Nanobody replacements against an AP2/ERF domain-containing protein

The target was an AP2/ERF domain-containing protein from Bacteroidota.

Target sequence: MEKKGRPATKPPTLKEGFYLEVRSKGSSTGVKIRRDTKAEMEFAVRQYEKSKTVTYLGEVKAGRWVDGKNAGKKT

Starting nanobody, numbered sequentially along the chain: QVQLQESGGGLVQAGGSLRLSCAASGSNLGFLTMGWYRQAPGKEREFVATIKFGGGTNYADSVKGRFTISRDNAKNTVYLQMNSLKPEDTAVYYCAVALKSSGYPNPDFAYWGQGTQVTVSS

A model of the two together, with the target as the first chain:
Amino acid sequence: MEKKGRPATKPPTLKEGFYLEVRSKGSSTGVKIRRDTKAEMEFAVRQYEKSKTVTYLGEVKAGRWVDGKNAGKKT
Amino acid sequence: QVQLQESGGGLVQAGGSLRLSCAASGSNLGFLTMGWYRQAPGKEREFVATIKFGGGTNYADSVKGRFTISRDNAKNTVYLQMNSLKPEDTAVYYCAVALKSSGYPNPDFAYWGQGTQVTVSS
């Protein structure tokens, strides 16, 4: 009798784009923000850095981080 | 990948001025915090100044009022105007790009230039 196991669940590949972590002072956790274009990410950085700590996580292309904090990793 | 190219170092007499430049190349640098650090012989590398994408600045106490950091976001270039130079300002000056927007002393700099020598004679 053939065993039927549950298929492994893969995390989805992150959508291509630019990723930023935004964290309020005193918070131990940040929020991940994605933008479609470099210009939109530039605008986001300018706005959030006024009152938040922003960390550039990287740009995702073809399932990989191509720069930023996560550079070289698979998503 | 990021390349940083410093320029503008040299020999100057005490009381003089120099302007350092750092051109950054590579994708997605235009919205990162940039800064300057320096290292004198036999000393640890020390913070000089940072500037955020939106223009907010931070300075080491030893350079406040004498040094001014600025940036040209269209050119991905950061500048350090150094006035009233003293012999103790003698060091190799390094340009840096930070992944995290926090100011001194919490630098999370991921990219560094090779440095430019500044020598201030008495």

All structures and changes in binding were computed predictions, and none was checked by experiment.

1. L32R replaced a leucine in the binder's CDR1 that rested against target Y56. Predicted binding was far weaker, and the starting design remained the incumbent. No reliable pose emerged, possibly because a long, charged side chain fitted poorly against this aromatic surface.

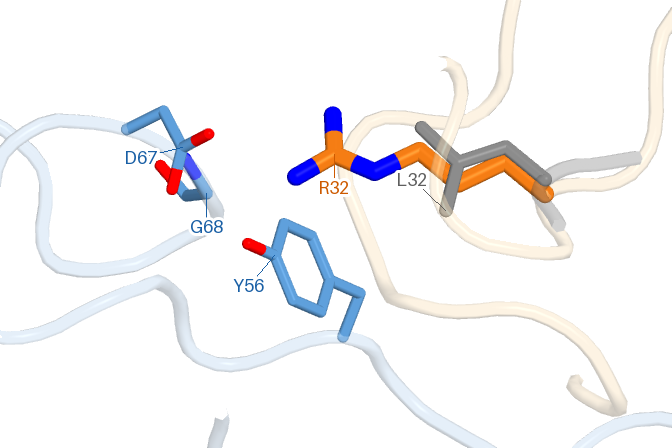
L32R laid onto the earlier pose, with the old side chain gray, the new one orange and target Y56, D67 and G68 blue. Only one of the repeated predictions is pictured each time, with dashes for its possible hydrogen bonds; the text follows the consensus of the predictions, so the two can differ.

2. K100L removed a CDR3 lysine that touched target T53 and lay near the like charge of target R23. The predicted effect was strongly negative. The pose shifted, L100 met target K69, and binder S27 and N28 lost hydrogen bonds to target D67 and Y56, respectively. The lysine may have helped position CDR3 despite the nearby positive charge.

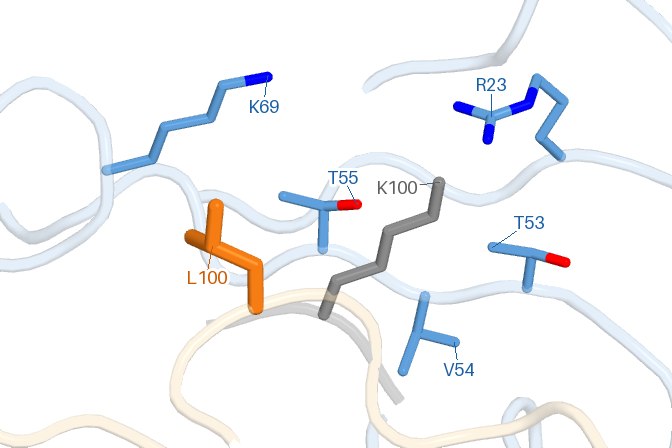
K100L with target R23, T53, V54, T55 and K69.

3. Y104R changed a CDR3 tyrosine that had no lasting contact with the target. Predicted binding was stronger, and this design became the incumbent. The arginine made no lasting contact either, so the contacts did not explain the gain.

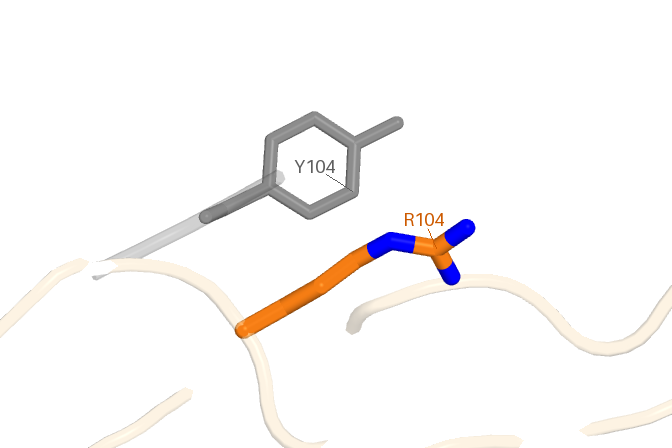
Y104R, with no target residue near enough to draw.

4. L29K and F53L came together. In CDR1, L29 had no consistent partner, while F53 in CDR2 lay against target helix residues E42, V45 and R46. The predicted effect was positive, and both replacements were kept. K29 formed salt bridges with target E59 and D67, hydrogen-bonded to D67 through its backbone, and lay against F18, Y56 and E59. L53 retained target E42 and V45. In the shifted pose, binder L32 gained target V45, V54 and T55, while binder N28 lost its hydrogen bonds to Y56 and E59. Pairing lysine with an acidic patch plausibly helped, although neither replacement was tested alone.

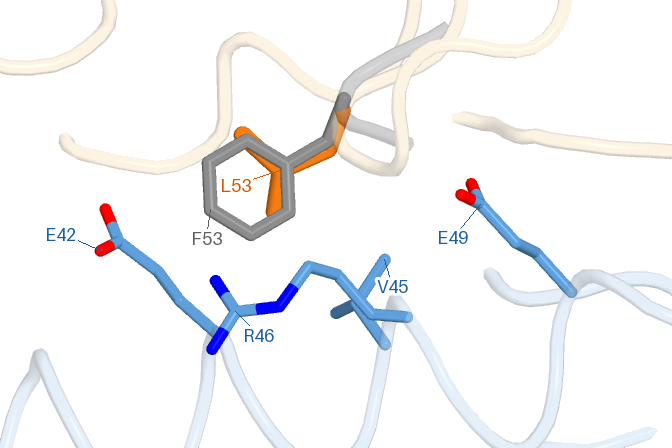
F53L with target E42, V45, R46 and E49.

5. N28S shortened a CDR1 residue that touched target Y56. Predicted binding was essentially unchanged, and the incumbent stayed. S28 had no steady partner, while binder L99 gained contact with Y56. The asparagine side chain seemed dispensable in this pose.

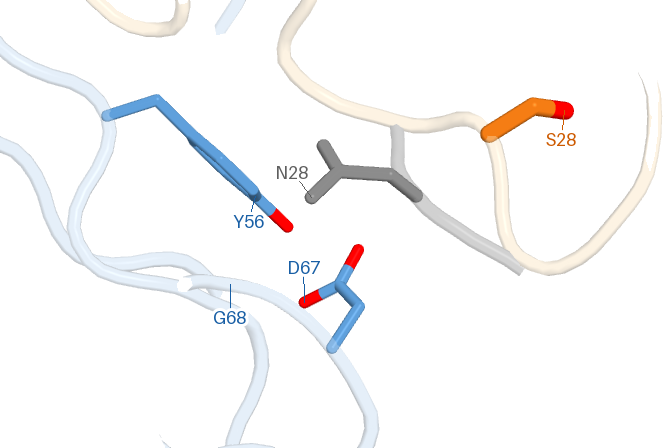
N28S with target Y56, D67 and G68.

6. S27Y enlarged a CDR1 serine that only grazed target V66 and D67. The predicted effect was neutral, so S27 was retained. The tyrosine leaned on both residues and hydrogen-bonded to target E59. These added contacts may have been too exposed to water to offer a net gain.

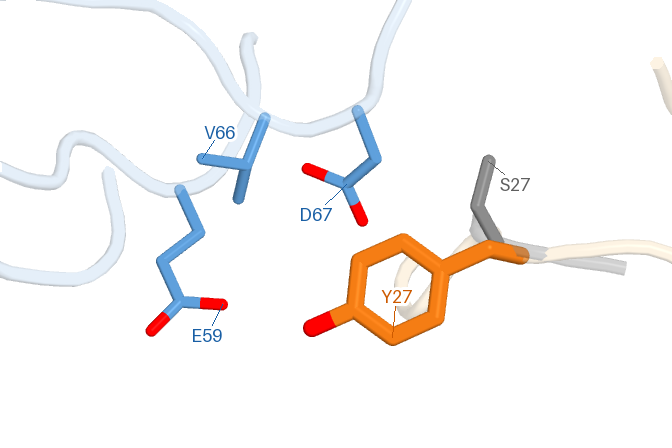
S27Y with target E59, V66 and D67.

7. N28S was paired with K52G in CDR2. Binder N28 had touched target Y56, and binder K52 had lain against target E49. Predicted binding was weaker, and the pair was dropped. S28 only brushed target Y56, D67 and G68, and G52 scarcely reached E49. Since N28S alone had been neutral, K52G was the likelier cause, perhaps through the lost side-chain contact or a more flexible loop.

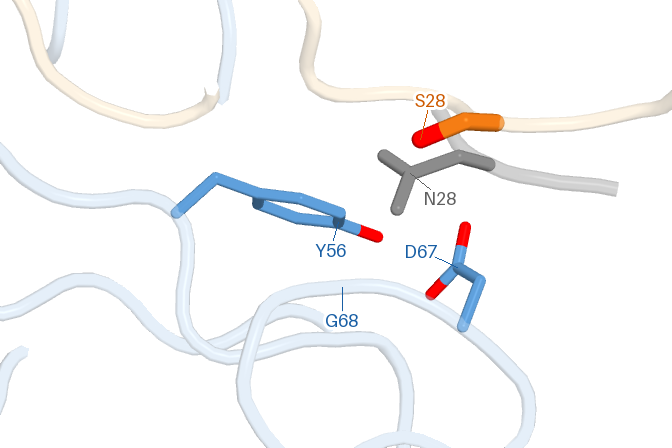
N28S with target Y56, D67 and G68.

8. L32F put an aromatic ring in place of the CDR1 leucine nestled among target V45, V54, T55 and Y56. The predicted effect was strongly negative, and the leucine stayed. The model found no dependable pose. Together with L32R, this suggested a snug site between the target's helix and strand, with little room for a larger side chain, whether charged or hydrophobic.

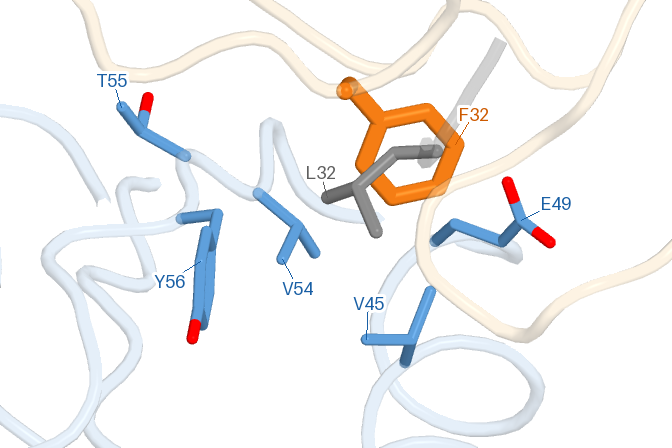
L32F with target V45, E49, V54, T55 and Y56.

9. S101K replaced a CDR3 serine that hydrogen-bonded to target E49 and paired its backbone with that of target V54. Predicted binding became far weaker, and the incumbent was kept. No trustworthy pose was obtained. Although lysine could in principle pair with E49, it was probably too long for a position held so close to the target strand.

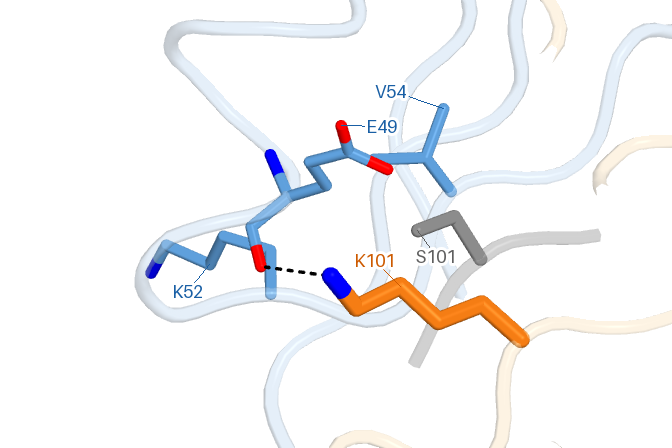
S101K with target E49, K52 and V54.

10. L99F changed a CDR3 leucine whose backbone hydrogen-bonded to that of target Y56. The predicted effect was positive, making this design the incumbent. F99 preserved the bond and settled against target Y56, G68 and K69, while binder N28 gained a hydrogen bond to the G68 backbone. The broader ring likely filled the space between the target's strand and loop better than leucine had.

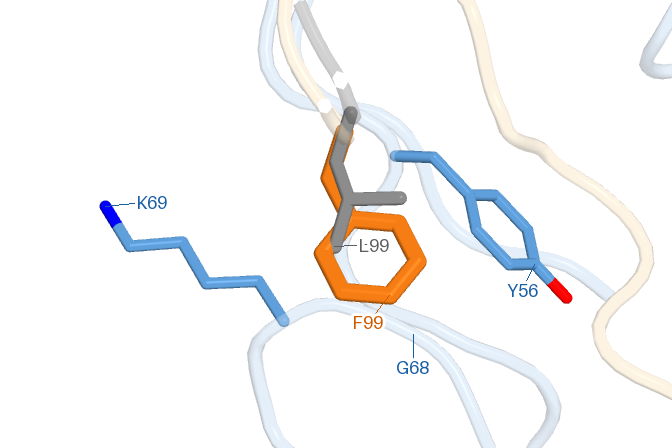
L99F with target Y56, G68 and K69.

11. L53V and S101G trimmed side chains in CDR2 and CDR3. L53 had covered target E42, V45 and R46, and S101 had hydrogen-bonded to target E49 and the V54 backbone. Predicted binding was much weaker, and neither replacement was kept. V53 reached only V45, while G101 retained the backbone bond but lost E49. Binder K29 also lost its packing against target F18, K38 and E59. Reduced coverage of the helix, the missing hydroxyl or a looser CDR3 could each have contributed, and the design did not separate them.

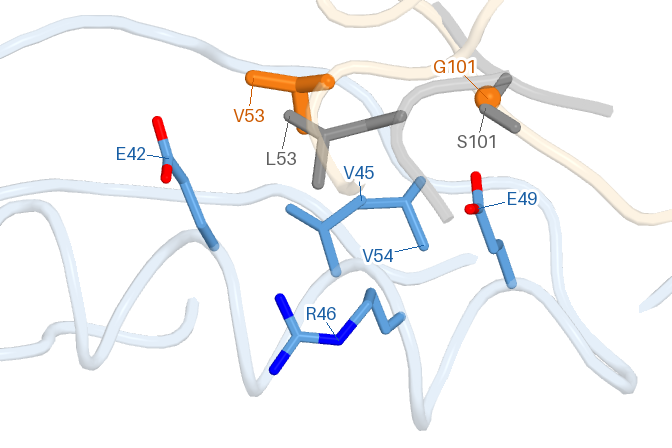
L53V and S101G with target E42, V45, R46, E49 and V54.

12. L53W enlarged the CDR2 leucine lying on target E42, V45 and R46. Predicted binding stayed about level, and L53 was retained. The tryptophan touched E42 and V45, and binder K52 gained a hydrogen bond to the target E49 backbone, while binder K29 again lost its packing. This helix face apparently accepted a large ring without rewarding it.

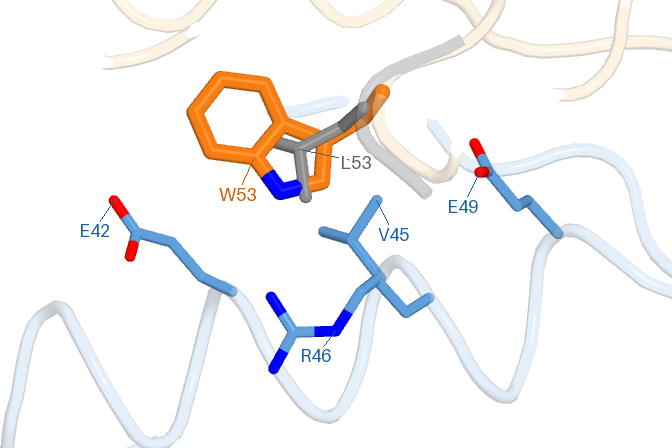
L53W with target E42, V45, R46 and E49.

13. G30S added a side chain to a CDR1 glycine that skimmed target Y56. The predicted effect was negligible, and the incumbent stood. S30 rested on Y56 and hydrogen-bonded to target K38, but neighbouring binder K29 no longer lay against target F18, K38 and E59. The gains and losses may have cancelled.

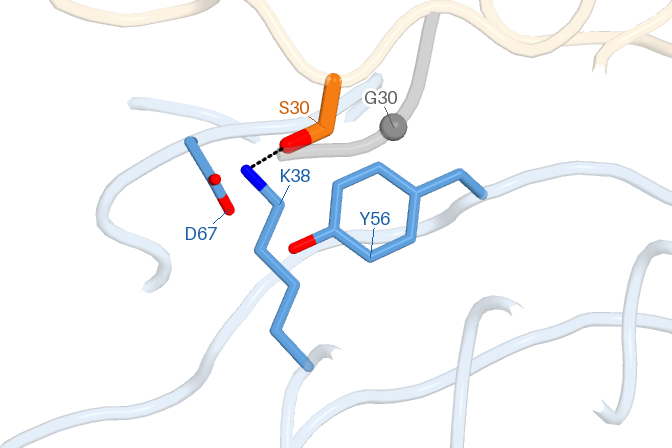
G30S with target K38, Y56 and D67.

14. K52S shortened the CDR2 lysine that lay along target E49. Predicted binding was about the same, so the lysine stayed. The serine hydrogen-bonded to E49, while binder L53 lost contact with target R46. Set beside the design containing K52G, this suggested that engaging E49 mattered more here than carrying a positive charge.

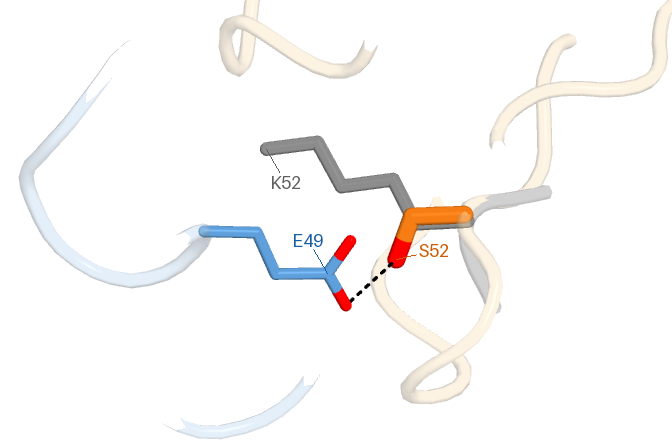
K52S with target E49.

15. S27R introduced a positive charge at the CDR1 serine that lightly touched target D67. The predicted effect was neutral, and the replacement was not adopted. R27 merely grazed target V66 and D67, while binder K29 lost its packing against F18 and E59 and its backbone bond to D67. The arginine formed no salt bridge, which may be why the charge brought no benefit.

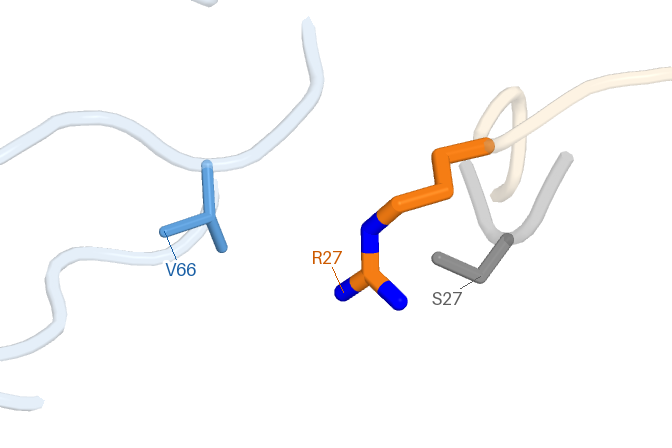
S27R with target V66.

16. L53Y and F99W enlarged residues in CDR2 and CDR3. L53 had touched target E42, V45 and R46, and F99 had rested against target Y56, G68 and K69. Predicted binding was weaker, leaving the incumbent in place. Y53 hydrogen-bonded to E42 and kept V45 but lost R46. W99 held the backbone bond to Y56 but packed only against G68 and K69, and binder K29 lost packing as well. Because position 53 had tolerated other rings, a poor fit of W99 seemed plausible, though neither replacement was isolated.

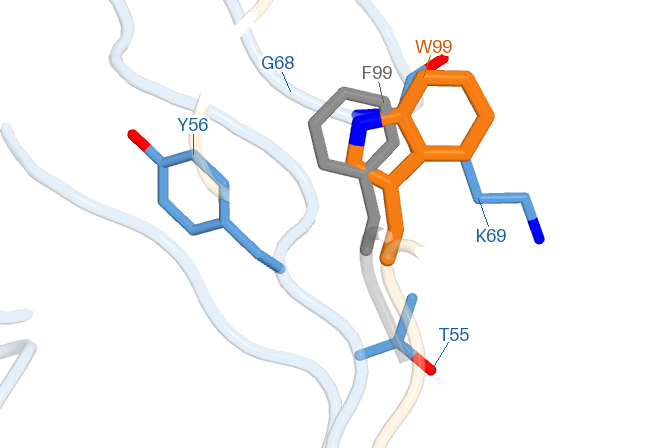
F99W with target T55, Y56, G68 and K69.

17. G30Y placed a ring on the CDR1 glycine that barely reached target Y56. Predicted binding showed no clear change, and G30 was kept. The tyrosine spread across target K38, M41, E42 and Y56 and hydrogen-bonded to E42. As with G30S, binder K29 lost its packing against target F18, K38 and E59, so the new contacts may simply have displaced existing ones.

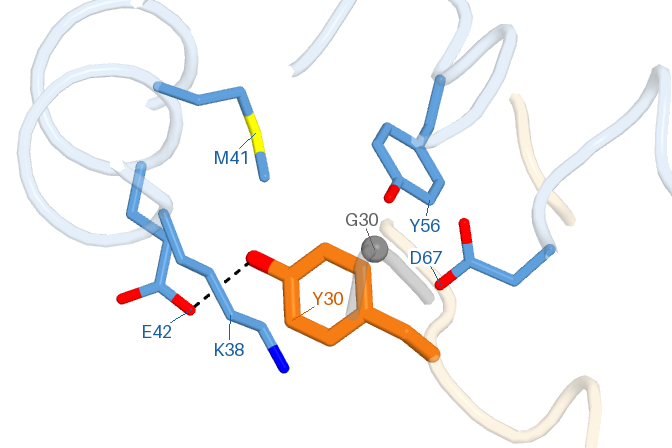
G30Y with target K38, M41, E42, Y56 and D67.

The best overall was design 10, which carried L29K, F53L, L99F and Y104R. Its predicted binding was far stronger than that of the starting nanobody, and its interface was modelled with confidence.

Final sequence: QVQLQESGGGLVQAGGSLRLSCAASGSNKGFLTMGWYRQAPGKEREFVATIKLGGGTNYADSVKGRFTISRDNAKNTVYLQMNSLKPEDTAVYYCAVAFKSSGRPNPDFAYWGQGTQVTVSS

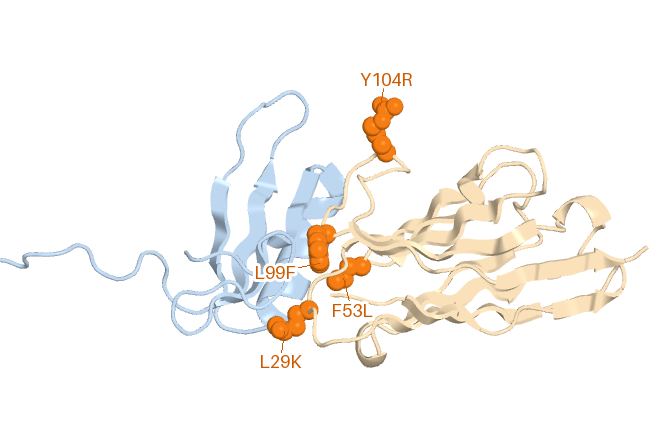
The final complex, with the target pale blue, the binder pale orange and side chains that differ from the start as orange spheres.

The predictions favored a binder whose CDR3 backbone paired with the target strand, position 99 with Y56 and position 101 with V54. Around that pairing, they favored phenylalanine at binder position 99 against target Y56, G68 and K69, a small serine at 101 bonded to target E49, and leucine at 32 between helix and strand. Lysine at 29, facing target E59 and D67, was favored jointly with leucine at 53 on the helix, where tryptophan was also tolerated. Either lysine or serine at binder position 52 served to engage target E49. Lysine was preferred to leucine at 100, and arginine to tyrosine at 104, the latter for no visible reason.

The predictions argued against larger side chains at binder positions 32 and 101, and against the combinations that put glycine at 52, valine at 53 with glycine at 101, or tyrosine at 53 with tryptophan at 99. Extra contacts from positions 27 and 30 brought no predicted gain.